# Designing a minibinder against a Corynebacterium YbjN domain-containing protein

The target is a YbjN domain-containing protein from Corynebacterium.

Target sequence: MDVPTAISIERVVKEMKSLEITLHITPTGPSVGFANINGFNFQFIVLPSVLIARADRYLSETKSDPRIYLASNEVNNRTVRGGIFVVDNSAAPIMRAEVDICSAAGLTDSQLHMCLSNSVNDVLDLQHSWAKATAI

Starting binder: GLTPAEYVRRNQSPRSVHLNKPLLGPGADIVLAFFRRRFPELTREEFLEILRALEEEYAEANR

In silico complex, binder last:
Amino acid sequence: MDVPTAISIERVVKEMKSLEITLHITPTGPSVGFANINGFNFQFIVLPSVLIARADRYLSETKSDPRIYLASNEVNNRTVRGGIFVVDNSAAPIMRAEVDICSAAGLTDSQLHMCLSNSVNDVLDLQHSWAKATAI
Amino acid sequence: GLTPAEYVRRNQSPRSVHLNKPLLGPGADIVLAFFRRRFPELTREEFLEILRALEEEYAEANR
Repeated sequence: MDVPTAISIERVVKEMKSLEITLHITPTGPSVGFANINGFNFQFIVLPSVLIARADRYLSETKSDPRIYLASNEVNNRTVRGGIFVVDNSAAPIMRAEVDICSAAGLTDSQLHMCLSNSVNDVLDLQHSWAKATAI
Repeated sequence: GLTPAEYVRRNQSPRSVHLNKPLLGPGADIVLAFFRRRFPELTREEFLEILRALEEEYAEANR
């Protein structure tokens, strides 16, 4: 029957394909899948006990605006799962939304499908909420 | 009245400081300007001390 099984990048790719999202994986390095969804750079990162769903928004030259951090605080305060935060890089800051899927005990295919679908929506909602909180 | 630490906490929770690592570095200068509107004499060193205390509070609550 359907039993919880360890998460692998191959399982993540398969379930995301059933959601009509094609992940690209790199031939070497960590178990990470990449896609662009609604203009955001998504990563799905498979670690031993957690699966991370991440949506990045690249900021231009607005990094000197304190609203970047204040809006992040506002969104994070009303968010039970995951968060949105600044990642500073050499060119421009990145607003990163992440949620974690606890995977240490494994997931069934049905659980993985549901968790991935919900996590895509959750990180998009984080990005949307952040953008609204910075407006006006 | 409200102290600088109390005002910072209203705008930056322990969890949010933990997640926004650049606040303890380059982000501090960006956000300090906002807090200086209420507390013009708040120094960068005092501000960072407040933020570090918030991050420590988060770490303690989540051991």

All structures and effects on binding described here are computed predictions, not measurements.

## Around target N73 and D88

Design 1. Binder loop residue S13 hydrogen-bonds to target N73 and N77, while R10, in the binder's first helix, has no lasting contact. What happens with R10K and S13L together?

Result: The pair is expected to reduce affinity greatly, and the starting binder remains the baseline. No reliable binding pose emerges. Leucine lacks serine's hydrogen-bonding hydroxyl, a plausible cause, though R10K may contribute.

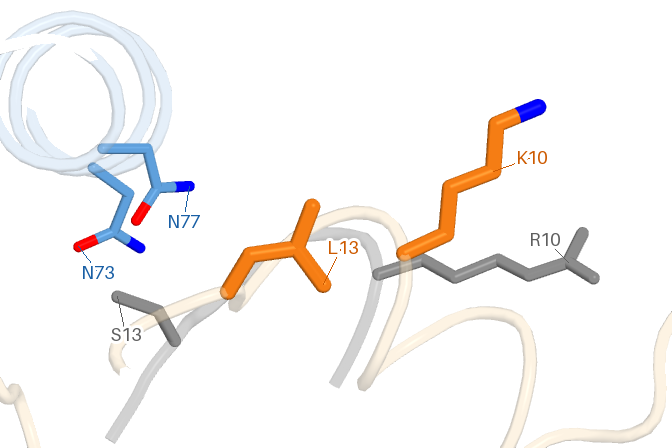
S13L and R10K, with old side chains in gray, new ones in orange, and target N73 and N77 in blue. These views use one predicted model apiece and draw its polar contacts as dashes; the discussion ignores those that don't recur across predictions.

Design 2. P26, in the binder's third helix, only grazes target D88. What does P26K do?

Result: This replacement is expected to enhance affinity greatly and becomes the baseline. Lysine also just brushes D88, so direct contacts do not explain the gain. Its positive charge may attract the acidic side chain from a distance.

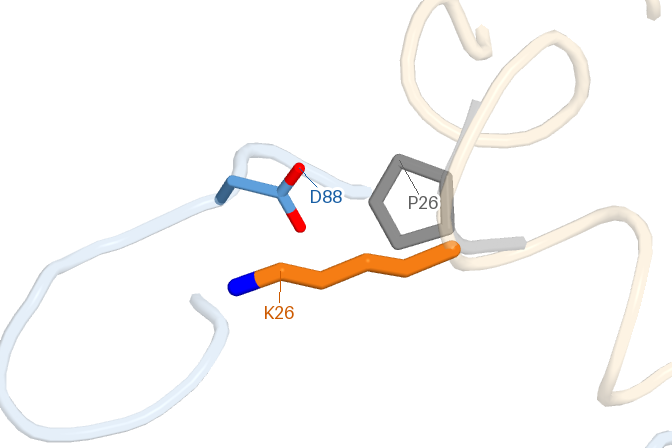
P26K beside target D88.

## The second helix and the following loop

Design 3. Binder S16, in the second helix, rests against target N73. How does S16T, which adds a methyl group, fare?

Result: A large reduction in affinity is expected, so serine stays. Threonine still lies against target N73 and adds hydrogen bonds to it and to N76. These contacts leave the loss unexplained; perhaps a side chain branched near the backbone strains this helix.

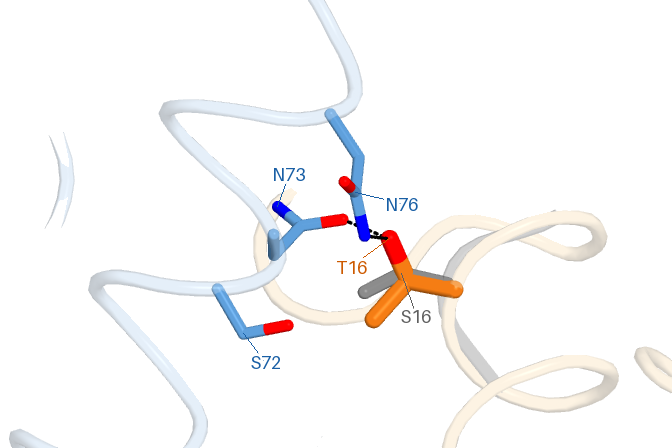
S16T with target S72, N73 and N76.

Design 4. Binder loop residue N20 lies against target Y69 and F85, hydrogen-bonding to S72 and the backbone of V86. What follows from N20I?

Result: Isoleucine is expected to reduce affinity sharply and is dropped. The binder can no longer be placed with confidence. Although similar in size to asparagine, isoleucine cannot form the side-chain hydrogen bonds that probably anchor this loop.

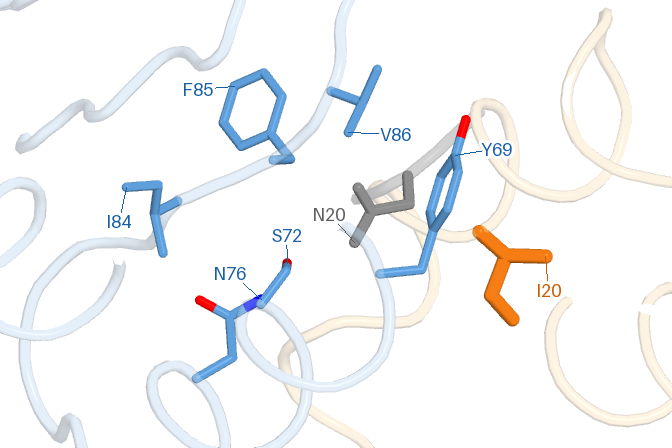
N20I laid onto the baseline's pose, with target Y69, S72, N76, I84, F85 and V86.

Design 5. L19, in the binder's second helix, leans on target F85. What is the effect of L19N?

Result: Expected affinity falls steeply, and leucine is kept. The variant has no dependable pose. A polar amide is probably a poor substitute for leucine's hydrocarbon surface against an aromatic ring.

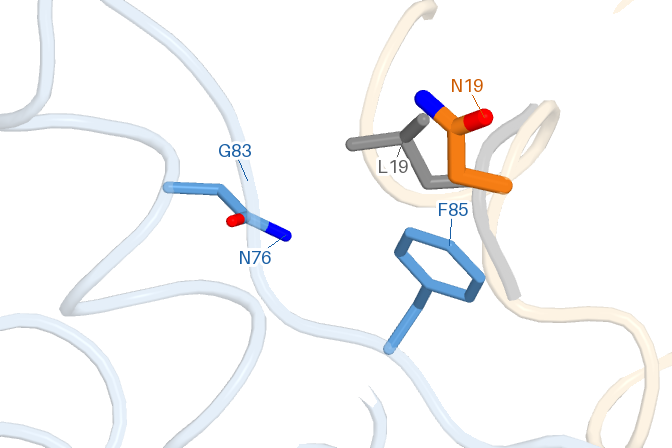
L19N overlaid on the baseline's pose, with target N76, G83 and F85.

Design 6. What if the same leucine beside target F85 becomes aromatic, through L19F?

Result: This too is expected to reduce affinity greatly, leaving the baseline unchanged. The bound arrangement is uncertain. Taken with L19N, it suggests that the site needs leucine's size and shape as well as its nonpolar character.

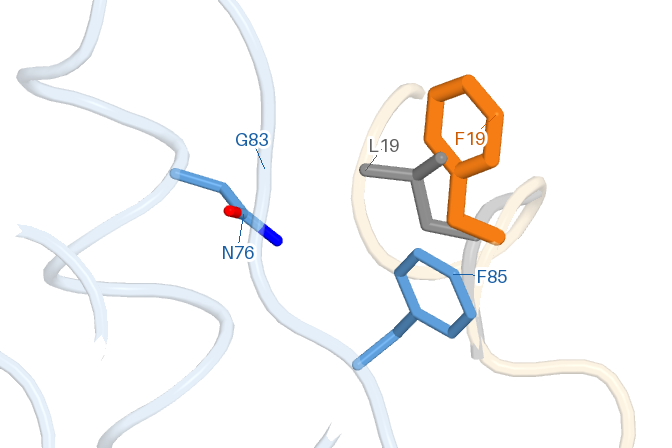
L19F near target N76, G83 and F85.

## Along the third helix

Design 7. In the binder's third helix, K26 skims target D88, and I30 sits against target S64, D65, P66 and Y69. How do K26H and I30F fare together?

Result: They are expected to reduce affinity substantially, and neither is kept. No convincing complex is predicted. Histidine is mostly uncharged at neutral pH, and phenylalanine may crowd the target's loop; either could be responsible.

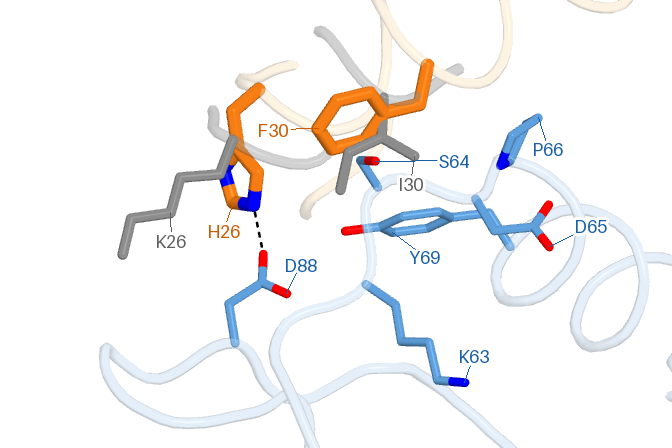
I30F and K26H with target K63, S64, D65, P66, Y69 and D88.

Design 8. Binder P22, early in the third helix, contacts target V86, V87 and D88. What happens when P22Y accompanies I30Y, which replaces the isoleucine against target S64, D65, P66 and Y69?

Result: Much lower affinity is expected, so the baseline stands. The binder's position is unresolved. Both sites receive a bulky ring that may not fit, and their effects cannot be separated.

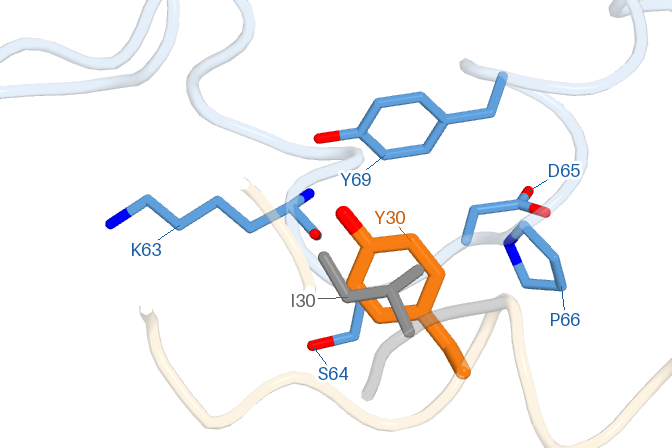
I30Y laid onto the baseline's pose, with target K63, S64, D65, P66 and Y69.

Design 9. Farther along that helix, binder F34 covers target P66 and L70, while binder R10 now lightly touches target N73. What do R10V and F34N do?

Result: The combination is expected to reduce affinity strongly and is set aside. It yields no trustworthy pose. Losing the ring over a nonpolar patch is a likely reason, although R10V could share the blame.

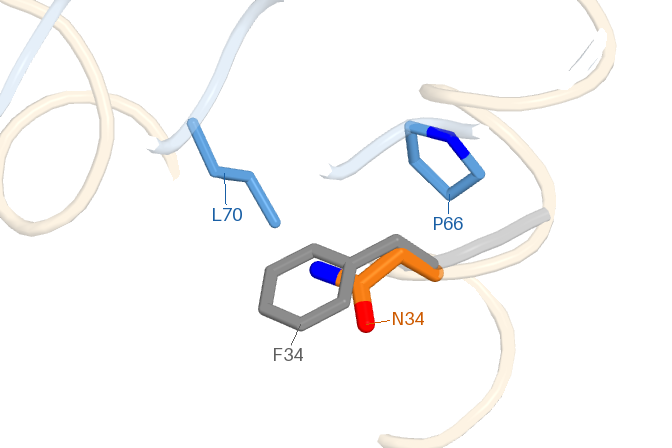
F34N overlaid on the baseline's pose, with target P66 and L70.

## Around target Y69 and the edges of the site

Design 10. Binder S16 touches target N73, and binder N20 engages target Y69, S72, F85 and V86. What comes of removing both side chains with S16G and N20G?

Result: A large loss of affinity is expected, and both original residues stay. The prediction settles on no clear pose. Glycines give up side-chain contacts and loosen the backbone, and both effects may matter.

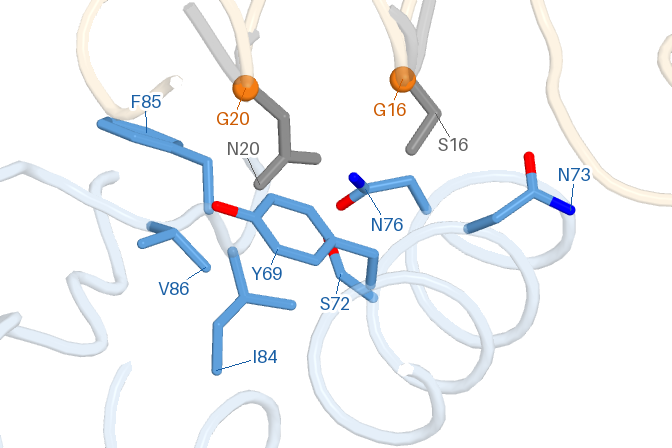
N20G and S16G placed on the baseline's pose, with target Y69, S72, N73, N76, I84, F85 and V86.

Design 11. Binder loop residue Q12 hydrogen-bonds to the backbone of target Y69. How does Q12V compare?

Result: Valine is expected to reduce affinity greatly and is not adopted. Its contacts cannot be read reliably. Short and branched, it may forfeit the hydrogen bond without reaching far enough to pack in its place.

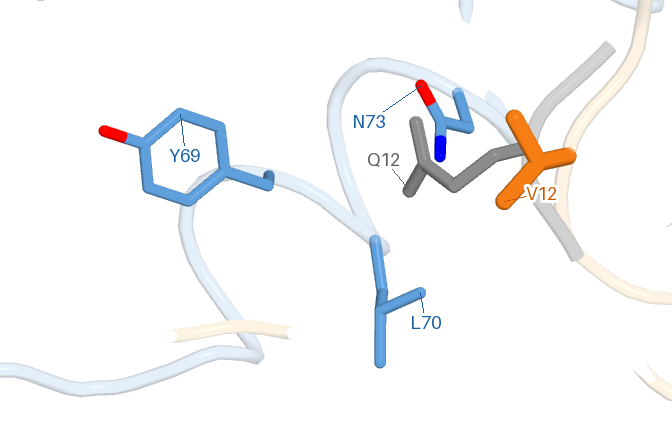
Q12V with target Y69, L70 and N73.

Design 12. Binder K26 makes only glancing contact with target D88. What does K26M change?

Result: Expected affinity drops sharply, so lysine remains. No well-defined pose is found. Methionine is long and flexible like lysine but neutral, which supports the inference that charge matters here.

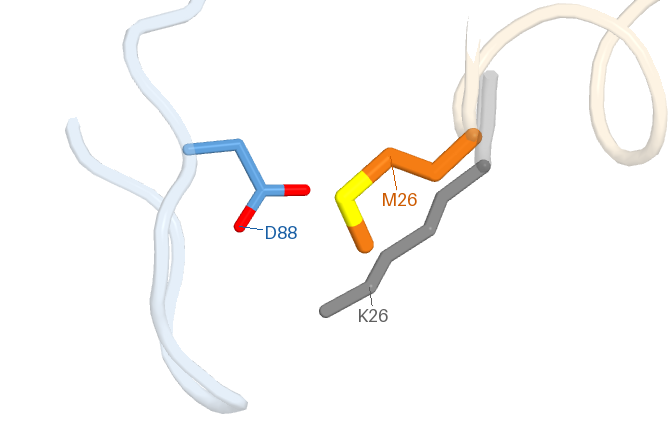
K26M beside target D88.

Design 13. Binder Q12 bonds to the target's Y69 backbone, and binder I30 meets target S64, D65, P66 and Y69. What happens with Q12F and I30V?

Result: Together they are expected to enhance affinity, and both enter the baseline. F12 spreads over target Y69, L70 and N73, while V30 keeps isoleucine's contacts except P66. Binder S16 also gains a hydrogen bond to target N73. The ring's packing may outweigh the lost glutamine bond, but neither replacement can be credited alone.

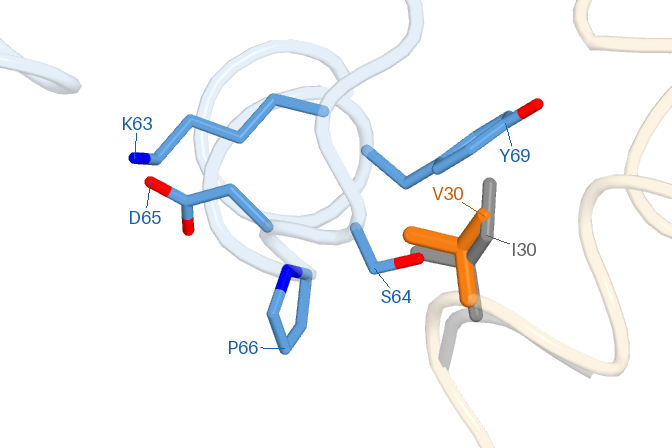
I30V with target K63, S64, D65, P66 and Y69.

Design 14. Binder N20 still rests on target Y69 and F85 and bonds to S72 and the V86 backbone. How does N20D, with nearly the same shape, fare?

Result: Aspartate is expected to reduce affinity severely, and asparagine is retained. The pose becomes uncertain. Aspartate's side chain cannot donate a hydrogen bond to a backbone carbonyl, and its charge may be costly to bury.

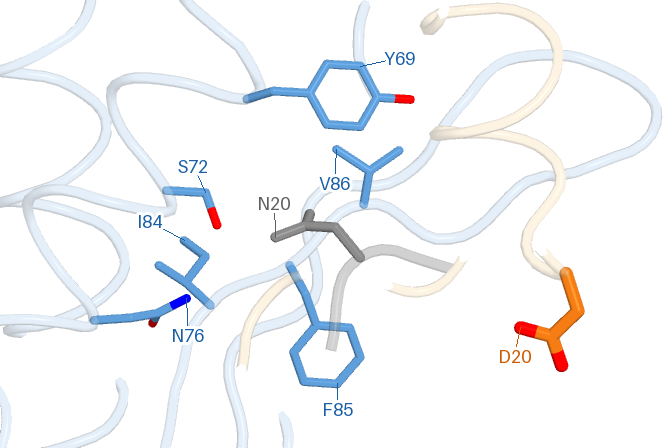
N20D laid onto the baseline's pose, with target Y69, S72, N76, I84, F85 and V86.

## The first helix and more distant positions

Design 15. N11, in the binder's first helix, touches target L70 and hydrogen-bonds through its own backbone to target N73. Binder P22 lies against target V86 and D88. What do N11Y and P22N do together?

Result: They are expected to reduce affinity greatly, so the baseline holds. Y11 still touches target L70, but its backbone bond moves to N77, and N22 hydrogen-bonds to target Y69 and D88. Binder R15 gains a bond to the target's N76 backbone, and binder V30 reaches target P66. Meanwhile, binder L19 trades target F85 for N76, and binder N20 loses its packing against target Y69. The new bonds apparently fail to compensate for disturbed packing on these aromatic rings.

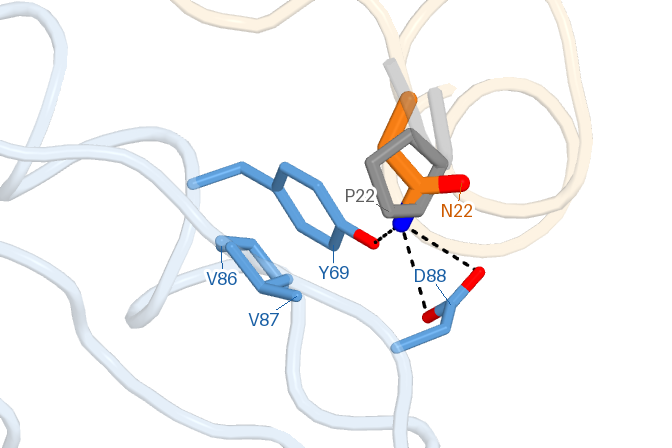
P22N with target Y69, V86, V87 and D88.

Design 16. Binder L51, in the fourth helix, has no persistent target contact. What if L51I accompanies N11Y, at the position touching target L70 and N73?

Result: This pair is expected to reduce affinity, though less than the previous one, and is not kept. Y11 preserves asparagine's contacts and I51 makes no steady ones, so contacts do not account for the decline. The milder loss hints that P22N added to the earlier one, although neither design isolates it.

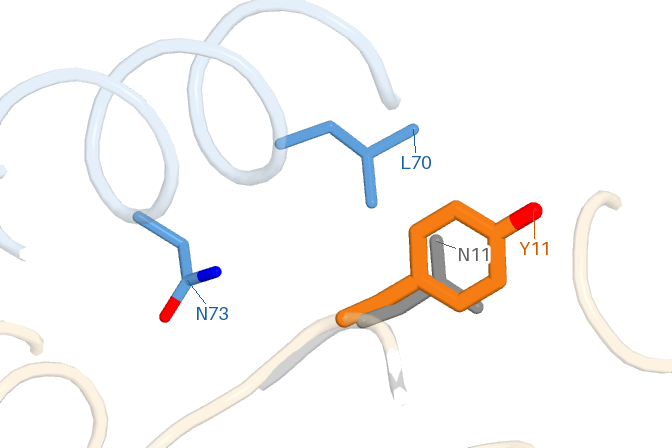
N11Y near target L70 and N73.

## What the target wants from a binder

Design 13 is the best overall. It carries Q12F, P26K and I30V, which together are expected to enhance affinity greatly over the start, and its interface is predicted with confidence.

Final binder: GLTPAEYVRRNFSPRSVHLNKPLLGKGADVVLAFFRRRFPELTREEFLEILRALEEEYAEANR

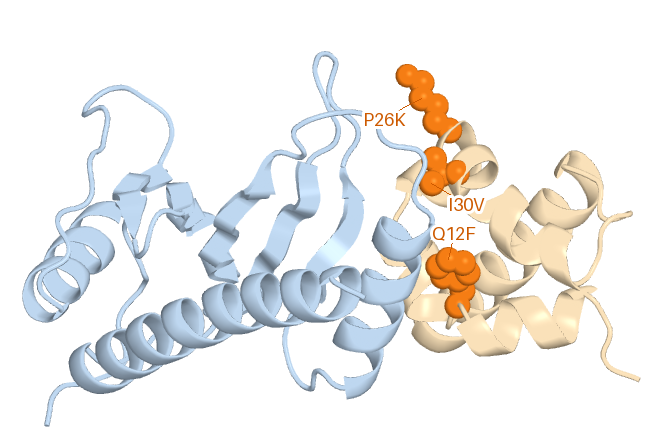
The final complex, with the target in pale blue, the binder in pale orange, and side chains that differ from the start as orange spheres.

The predictions favor small, precisely placed polar residues on the binder. Asparagine at 20 bonds to target S72 and the V86 backbone, serine at 13 to target N73 and N77, and serine at 16 to target N73. Lysine is favored at 26, probably for its charge near target D88.

Around these, the predictions favor well-fitted nonpolar side chains: leucine at 19 against target F85, proline at 22 against target V86 and D88, and phenylalanine at 34 over target P66 and L70. Phenylalanine at 12 and valine at 30 are favored as a pair, joining binder L23 and V31 around target Y69. Support for the choices at 13, 22, 30 and 34 comes only from paired replacements, and 23 and 31 are untested.

The predictions argue against isoleucine or aspartate at 20, asparagine or phenylalanine at 19, threonine at 16, valine at 12 and an uncharged residue at 26. Combinations placing aromatic rings at 11, 22 or 30 also fare poorly. Extra hydrogen bonds alone do not ensure higher predicted affinity.